# Improving a three-helix minibinder, one variant at a time

The target is a cyclic nucleotide-binding domain-containing protein from Actinomycetota.

Target sequence: MRGRDNYLDHLARVPMFSACSKKELEKIGRASDEIHVDTGHVLVEEGKPGHEFFLILDGTANVLRNGRKIATLGRGQYFGELSLLDRGPRSATVKAATDLDVLVLGQREFGGVLDSVPALSRKLLAAMASRLRAADTKALAH

Starting binder sequence: EEEEEEEEEEEEEIEREARRFIRMVEEALEELDEEDDGDEFEELKELAKELKRLFKRMYRSGRLNGETLRIFRMALFLIKLRIRQLRRR

Every structure and every binding outcome described here is computed from modelled complexes of target and binder; none has been measured.

## Helix 3 beside Leu114 and Arg131

The first variant changes leucine 81 to tyrosine. Leu81 sits on the binder's helix 3, where it packs against the target's Gly111 and Leu114. With the substitution, the design is a better predicted binder than the starting parent, so Tyr81 is carried forward. The new ring packs on the target's Leu114, Asp115 and Ser121, and its side chain hydrogen-bonds to Asp115. Binder residue Gln85 gives up its own hydrogen bond to Asp115 in the process. A likely reason for the gain is that tyrosine combines a large aromatic surface with a polar hydroxyl, which suits a site where a leucine lies next to an aspartate.

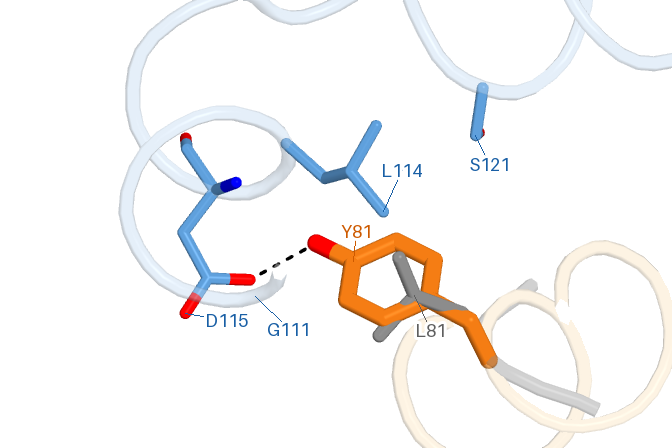
Leucine 81 to tyrosine, with the old side chain in gray, the new one in orange and the target's Gly111, Leu114, Asp115 and Ser121 in blue. Throughout, dashed lines are the polar contacts of just the one model drawn; some don't hold up in repeat predictions, and the text doesn't count them.

The next variant changes glutamate 67 to tyrosine, near the start of helix 3. In the parent, Glu67 forms a salt bridge with the target's Arg131. The variant is about as good a predicted binder as the parent, and the parent stays as it is. Tyr67 replaces the salt bridge with a hydrogen bond to the same arginine. Elsewhere, the binder's Glu9 gains a salt bridge with the target's Arg68, while the binder's Arg82 stops packing on Ser121. One polar link to Arg131 has probably been exchanged for another of similar worth.

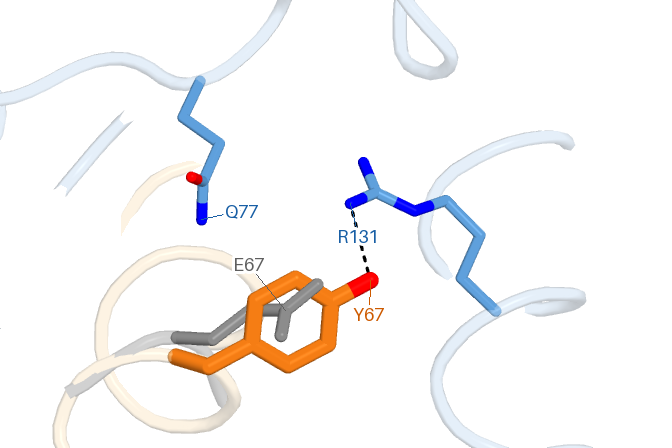
Glutamate 67 to tyrosine, shown with the target's Gln77 and Arg131.

## The end of helix 2 and the end of helix 3

Methionine 58 to histidine comes next. Met58 lies near the end of helix 2 and makes only light contact with the target's Ala135 and Asp136. The variant is a poorer predicted binder, so methionine remains. His58 does pack on Asp136, but the neighbouring binder residue Arg63 loses the hydrogen bond from its side chain to the backbone of Asp136. The new contact may not make up for that weakened polar link.

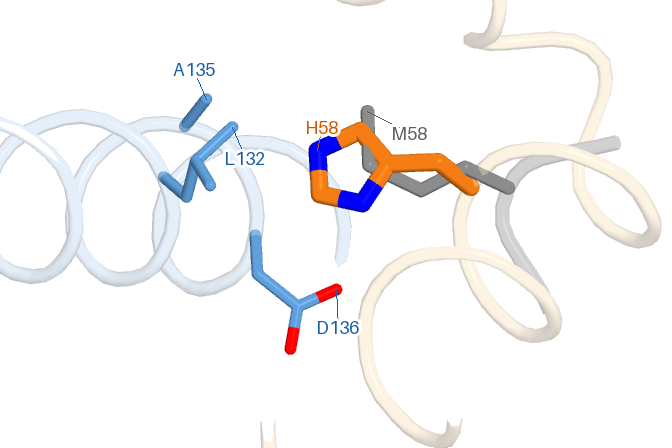
Methionine 58 to histidine, shown with the target's Leu132, Ala135 and Asp136.

Near the far end of helix 3, glutamine 85 becomes glycine. In the parent, Gln85 lightly touches the target's Leu114, Pro118 and Ser121. The prediction hardly moves, and glutamine is kept. Gly85, having no side chain to offer, makes no steady contact with the target. The light touch of the original glutamine suggests why so little is lost.

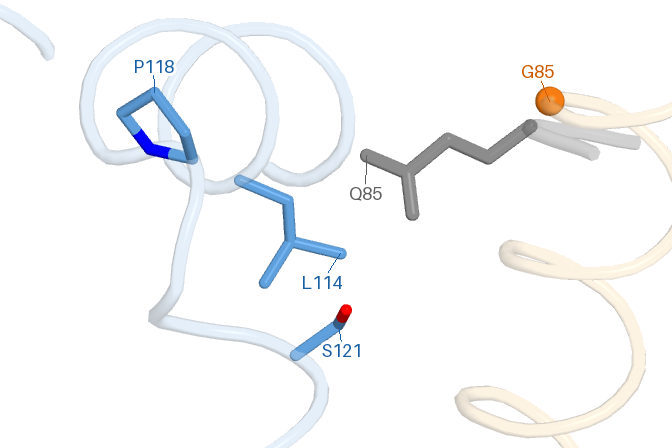
Glutamine 85 to glycine, shown with the target's Leu114, Pro118 and Ser121.

## The start of helix 1 and the middle of helix 3

Glutamate 5 to proline falls near the start of helix 1, at a residue with no steady contact to the target. This variant is a better predicted binder than the parent, and Pro5 joins Tyr81 in the new parent. Proline does not touch the target steadily either, so the contacts leave the gain unexplained.

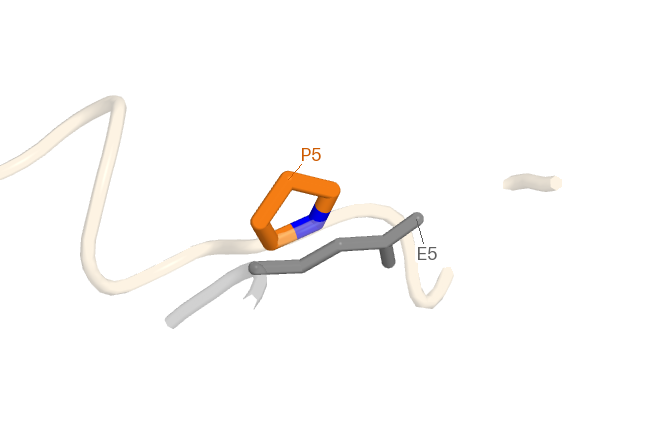
Glutamate 5 to proline, a position with no target residue close enough to be drawn.

Four substitutions on helix 3 then arrive together: glutamate 67 to aspartate, alanine 75 to valine, leucine 78 to methionine, and arginine 84 to glutamine. In the parent, Glu67 holds its salt bridge with the target's Arg131, and Ala75 brushes Leu125, Met128 and Leu132. Leu78 packs on Leu114, Ser121, Leu124 and Leu125, while Arg84 just reaches Gln107. The combination is a much poorer predicted binder and is not carried forward.

Asp67 has no steady contact with the target, and neither has Gln84. Val75 packs on the target's Met128 and Leu132, and Met78 keeps all four of leucine's partners. Nearby, the binder's Met74 loses its packing on Phe110 and Phe77 loses Leu114. Aspartate is shorter than glutamate, which may explain the missing salt bridge, but the large drop cannot be assigned to any one of the four.

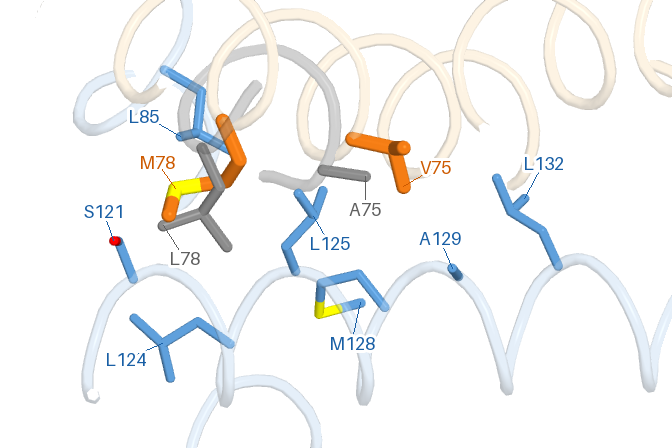
Leucine 78 to methionine and alanine 75 to valine, shown with the target's Leu85, Ser121, Leu124, Leu125, Met128, Ala129 and Leu132.

## Around Asp136 and Glu81

Position 58 returns with methionine to isoleucine. In the current parent, Met58 packs on the target's Ala135. The isoleucine variant is a poorer predicted binder, and methionine stays. Ile58 packs on Asp136 instead, and the binder's Arg63 loses its salt bridge with that aspartate. Some small gains appear on helix 3, including a hydrogen bond from the side chain of Gln85 to the backbone of Leu114. As with histidine, the likely cost is a looser hold by Arg63 on Asp136.

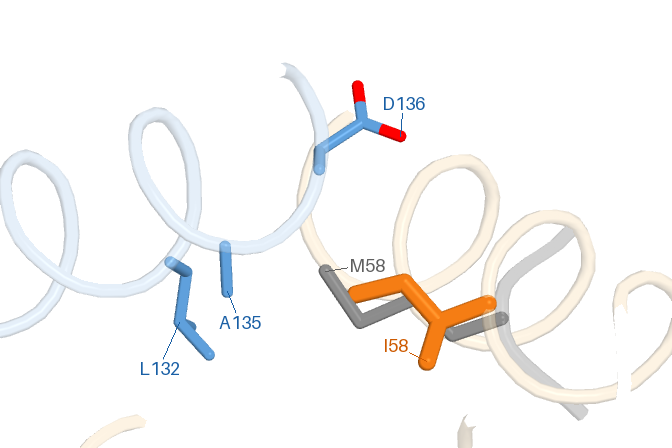
Methionine 58 to isoleucine, shown with the target's Leu132, Ala135 and Asp136.

Arginine 73 to lysine keeps the positive charge in the middle of helix 3. Arg73 packs on the target's Glu81, Leu82 and Leu85 and forms a salt bridge with Glu81. The lysine variant is a poorer predicted binder, so arginine is retained. Lys73 only grazes Leu82, and the link to Glu81 is gone. On helix 1, the binder's Glu13 and Met24 also lose their packing on the target's Arg65 and Leu85. A positive charge alone seems insufficient here if the side chain no longer engages Glu81.

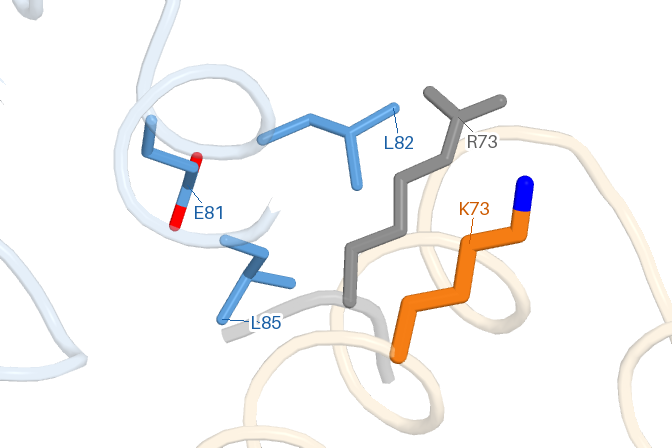
Arginine 73 to lysine, shown with the target's Glu81, Leu82 and Leu85.

## Helix 3 and the loop before it

The following variant combines glutamate 67 to methionine, threonine 68 to isoleucine, arginine 70 to lysine, and phenylalanine 77 to leucine. In the parent, Glu67 pairs with the target's Arg131 and Thr68 skims Leu132 and Ala135. Arg70 packs on Tyr78 and Glu81 and makes two hydrogen bonds with Tyr78, one from its backbone and one from its side chain to the target's backbone. Phe77 packs on Leu84, Gln107, Phe110 and Leu114.

The combination is level with the parent, which remains unchanged. The binder shifts on the target: Met67 packs on Leu82, Lys70 packs on Leu85 and forms a salt bridge with Asp86, and Leu77 keeps only Leu84. Ile68 touches as lightly as threonine did. The new salt bridge may help offset the lost contacts, though the shared shift prevents a verdict on any single substitution.

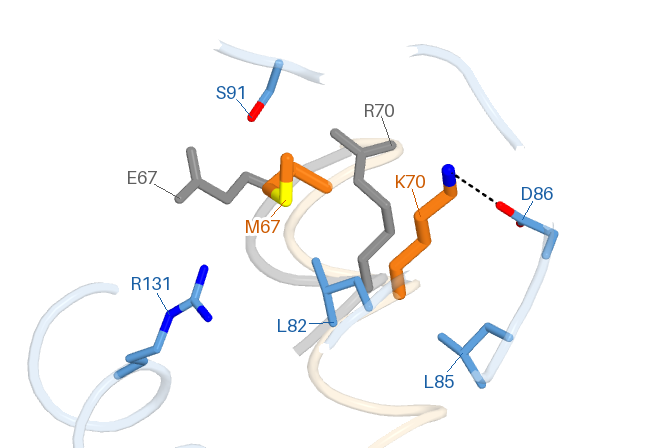
Arginine 70 to lysine and glutamate 67 to methionine, with the old binder laid onto the new pose and the target's Leu82, Leu85, Asp86, Ser91 and Arg131 shown.

Another group changes methionine 58 to arginine, arginine 63 to tyrosine, threonine 68 to phenylalanine, and arginine 82 to histidine. Met58 packs on the target's Ala135. Arg63, in the loop between helices 2 and 3, has a salt bridge with Asp136 and a side-chain hydrogen bond to its backbone. Thr68 barely meets Leu132 and Ala135, while Arg82 packs on Ser121 with the like-charged Arg122 close by.

This is a much poorer predicted binder, and none of the four is kept. Arg58 hydrogen-bonds to the backbone of Ala135, Phe68 packs on Ala135, and His82 packs on Ser121 and Arg122 with a hydrogen bond to the former. Tyr63, however, only skims Ala139. Losing the charged partner of Asp136 is a plausible contributor, but the effects remain entangled.

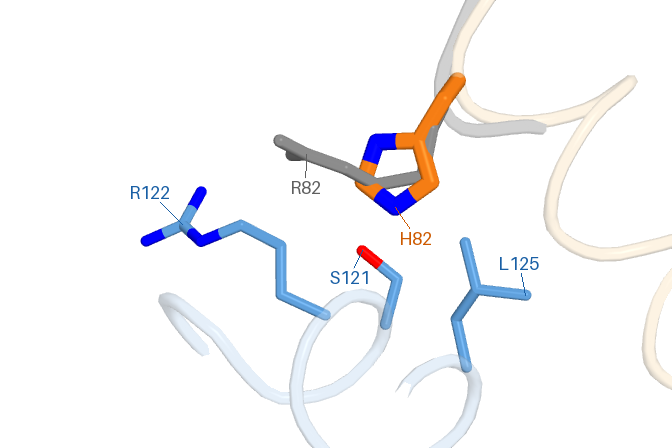
Arginine 82 to histidine, shown with the target's Ser121, Arg122 and Leu125.

Arginine 63 to asparagine isolates that loop position. The parent's arginine again supplies the salt bridge and side-chain hydrogen bond to the target's Asp136. The variant is a poorer predicted binder, so Arg63 stays. Asn63 packs on Ala139 and makes neither link to Asp136. Asparagine is shorter and uncharged, which probably accounts for at least part of the loss.

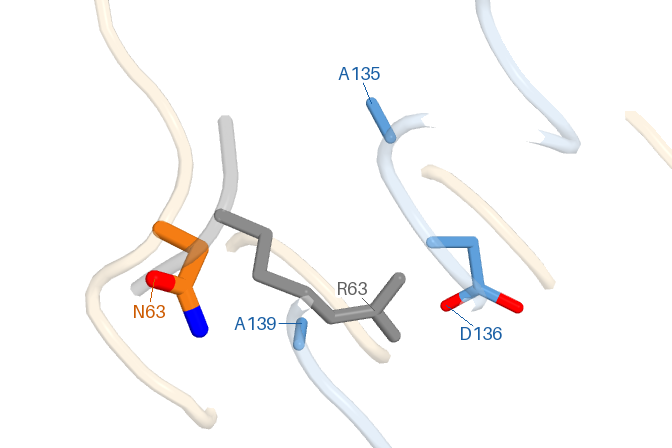
Arginine 63 to asparagine, shown with the target's Ala135, Asp136 and Ala139.

## Helix 2 with the face of helix 3

Here leucine 47 becomes proline, arginine 70 histidine, lysine 80 arginine, and arginine 84 glutamine. Leu47, inside helix 2, packs on the target's Leu125. Arg70 has its packing on Tyr78 and Glu81 and its paired hydrogen bonds with Tyr78. Lys80 and Arg84 make slight contact with Leu85 and Gln107, respectively.

The result is a much poorer predicted binder, and the parent is unchanged. The pose shifts; Pro47, Arg80 and Gln84 have no steady target contact, and His70 packs on Leu82 rather than Tyr78. Proline inside a helix usually disturbs it, so Pro47 is a reasonable suspect, but the grouping leaves its share unknown.

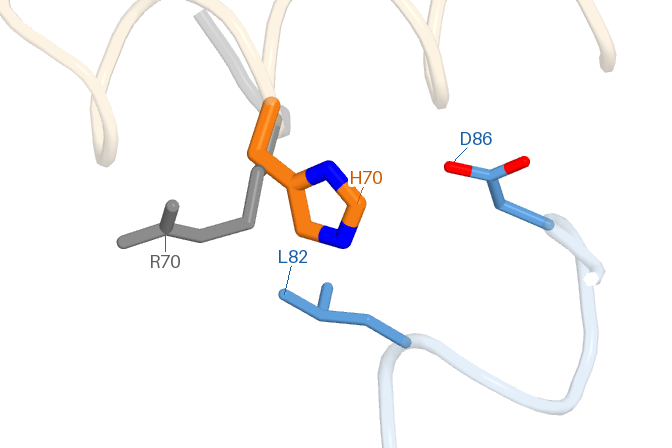
Arginine 70 to histidine, with the old binder laid onto the new pose and the target's Leu82 and Asp86 shown.

## Helix 1 with the middle of helix 3

The next group changes glutamate 13 to phenylalanine, serine 61 to glutamate, threonine 68 to leucine, and arginine 73 to asparagine. Glu13 packs on and forms a salt bridge with the target's Arg65. Ser61 has no steady contact, Thr68 lightly touches Leu132 and Ala135, and Arg73 packs on Glu81, Leu82 and Leu85 with a salt bridge to Glu81.

Together they give a better predicted binder, and all four enter the parent beside Pro5 and Tyr81. Phe13 packs on the target's Arg65, Ile70 and Ser91. Asn73 keeps all three packing partners and hydrogen-bonds to Glu81. Glu61 still has no steady contact, and Leu68 touches as lightly as threonine did. The binder's Glu9 now packs on and pairs with Arg65, while Arg20 loses its salt bridge with Asp86. The broader contact of Phe13 may help, but no single substitution can claim the gain.

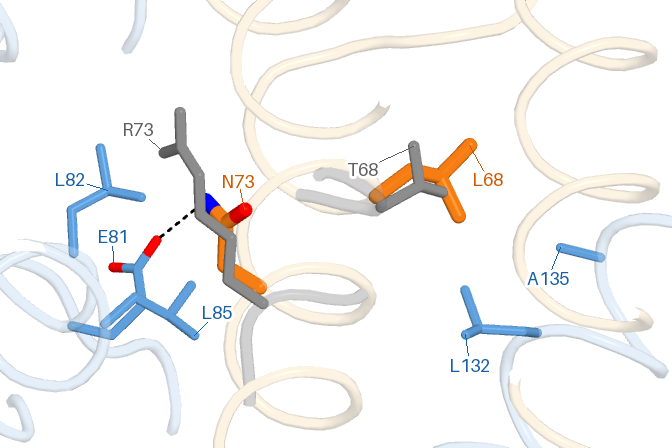
Arginine 73 to asparagine and threonine 68 to leucine, shown with the target's Glu81, Leu82, Leu85, Leu132 and Ala135.

## Helix 2 against Leu132 and Arg133

Leucine 54 to tyrosine changes a helix 2 residue that packs on the target's Leu132 and Asp136. It gives a much poorer predicted binder, and leucine is kept. Tyr54 packs on Arg133 instead, and the binder's Glu50 loses both its packing and its salt bridge with that arginine. The bulkier tyrosine probably displaces a useful charge pair while giving up the leucine's contact with Leu132.

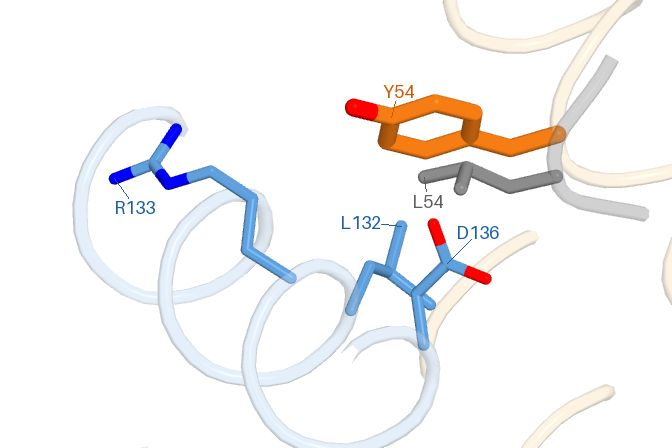
Leucine 54 to tyrosine, shown with the target's Leu132, Arg133 and Asp136.

## Across helices 1 and 3

A further group combines glutamate 9 to aspartate, glutamate 17 to aspartate, arginine 63 to glutamate, and leucine 78 to valine. Glu9 packs on the target's Arg65, Asn66, Arg68 and Ile70, with a salt bridge to Arg65 and a hydrogen bond to Asn66. Glu17 grazes Leu82 and Ser91. Arg63 pairs with Asp136 and packs on Ala139, and Leu78 packs on Leu114, Leu124 and Leu125.

The variant is no better or worse a predicted binder than the parent, which stands. Asp9 merely grazes Arg68, but Asp17 gains a salt bridge with Arg65. Glu63 sits near the like-charged Asp136, and Val78 packs on Ser121 and Leu125. Arg20 regains its salt bridge with Asp86. These gains may balance the losses, but the contacts do not settle how.

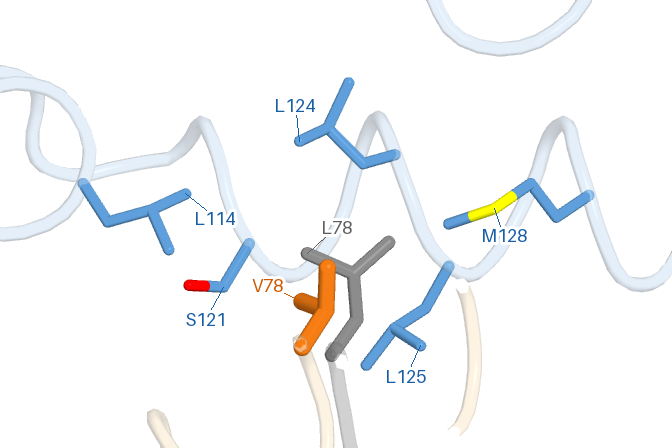
Leucine 78 to valine, shown with the target's Leu114, Ser121, Leu124, Leu125 and Met128.

Proline 5 to glutamine revisits the start of helix 1, where Pro5 now packs on the target's Arg68. The predicted binding is essentially unchanged, and proline stays. Gln5 packs on Arg68 and adds a hydrogen bond to it, while the binder's Arg70 loses packing on Leu73. The extra polar link apparently brings no net advantage.

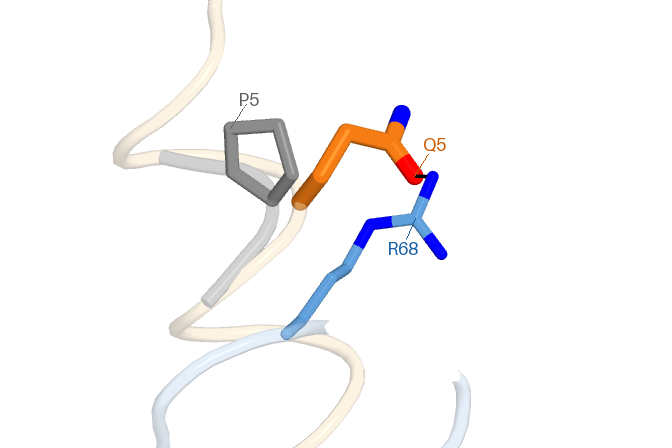
Proline 5 to glutamine, shown with the target's Arg68.

Finally, proline 5 becomes glycine, arginine 16 leucine, phenylalanine 72 methionine, and tyrosine 81 tryptophan. Pro5 packs on the target's Arg68, Arg16 lies near the like-charged Arg65, and Phe72 packs on Leu132. Tyr81 packs on Gly111, Leu114 and Asp115, with side-chain hydrogen bonds to Asp115 and the backbone of Gly111.

The combination is a poorer predicted binder and is set aside. Gly5 and Leu16 make only slight contact, and Met72 still packs on Leu132. Trp81 keeps tyrosine's contacts and hydrogen bonds and adds packing on Gln107. Elsewhere, Phe13 loses Arg65 and Leu47 loses Leu125. Those losses may matter, but the cause cannot be pinned to one substitution.

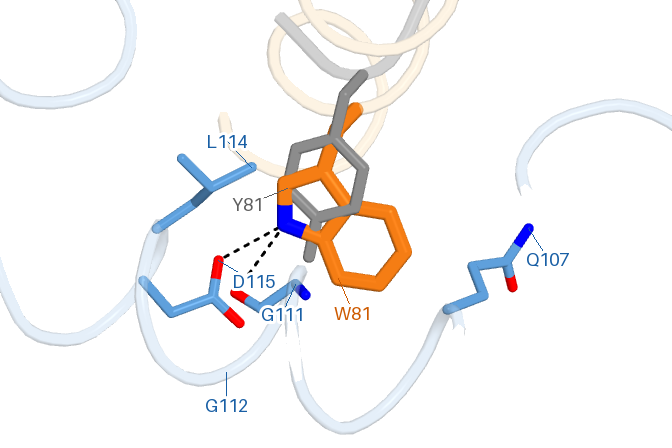
Tyrosine 81 to tryptophan, shown with the target's Gln107, Gly111, Gly112, Leu114 and Asp115.

## The complete interface

The best design is the parent carrying Pro5, Phe13, Glu61, Leu68, Asn73 and Tyr81. It is a much better predicted binder than the starting design.

Final binder sequence: EEEEPEEEEEEEFIEREARRFIRMVEEALEELDEEDDGDEFEELKELAKELKRLFKRMYREGRLNGELLRIFNMALFLIKYRIRQLRRR

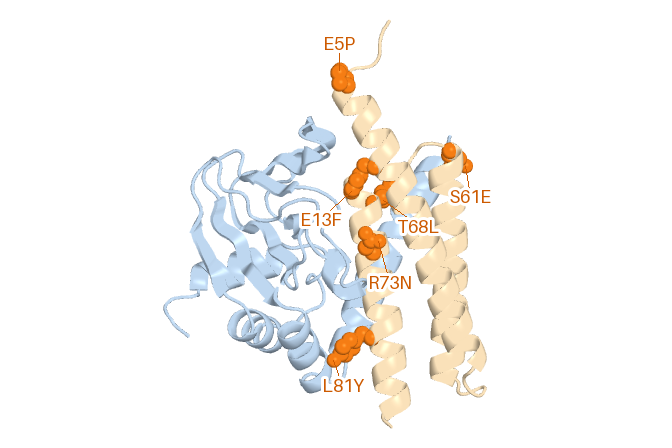
The whole final complex, with the target in pale blue, the binder in pale orange and the side chains that differ from the start as orange spheres.

## What this target wants from a binder

The predictions favor a helix 3 that covers the target's greasy surface while meeting its charges at the edges. Tyrosine at 81 is the clearest lesson: it outperforms leucine by packing near Leu114 and bonding to Asp115. Tryptophan is unproven there, since it was tried only within a poorer group. At 73, the side chain should engage Glu81 as well as the neighbouring leucines; lysine does not, whereas asparagine does so within a successful group.

On helix 2, the predictions favor leucine at 54, beside Leu132, with Glu50 free to pair with Arg133. Methionine at 58 is preferred over histidine and isoleucine. Arginine at 63 suits Asp136 better than asparagine does, although glutamate is tolerated in one group, so the need for positive charge is not absolute. Proline at 47 is best avoided as a precaution, its own effect being unresolved.

On helix 1, phenylalanine at 13 belongs to a favorable group and offers broad contact around Arg65 and Ile70. Proline at 5 is favored over glutamate for reasons the contacts do not show, and glutamine does equally well. Positions 67 and 85 look more forgiving: tyrosine can replace glutamate at 67, and even glycine is accepted at 85. The broad advice is to protect the contacts with Leu114, Asp115, Glu81, Leu132 and Asp136, and to be wary of substitutions that gain one contact by disturbing a neighbour's.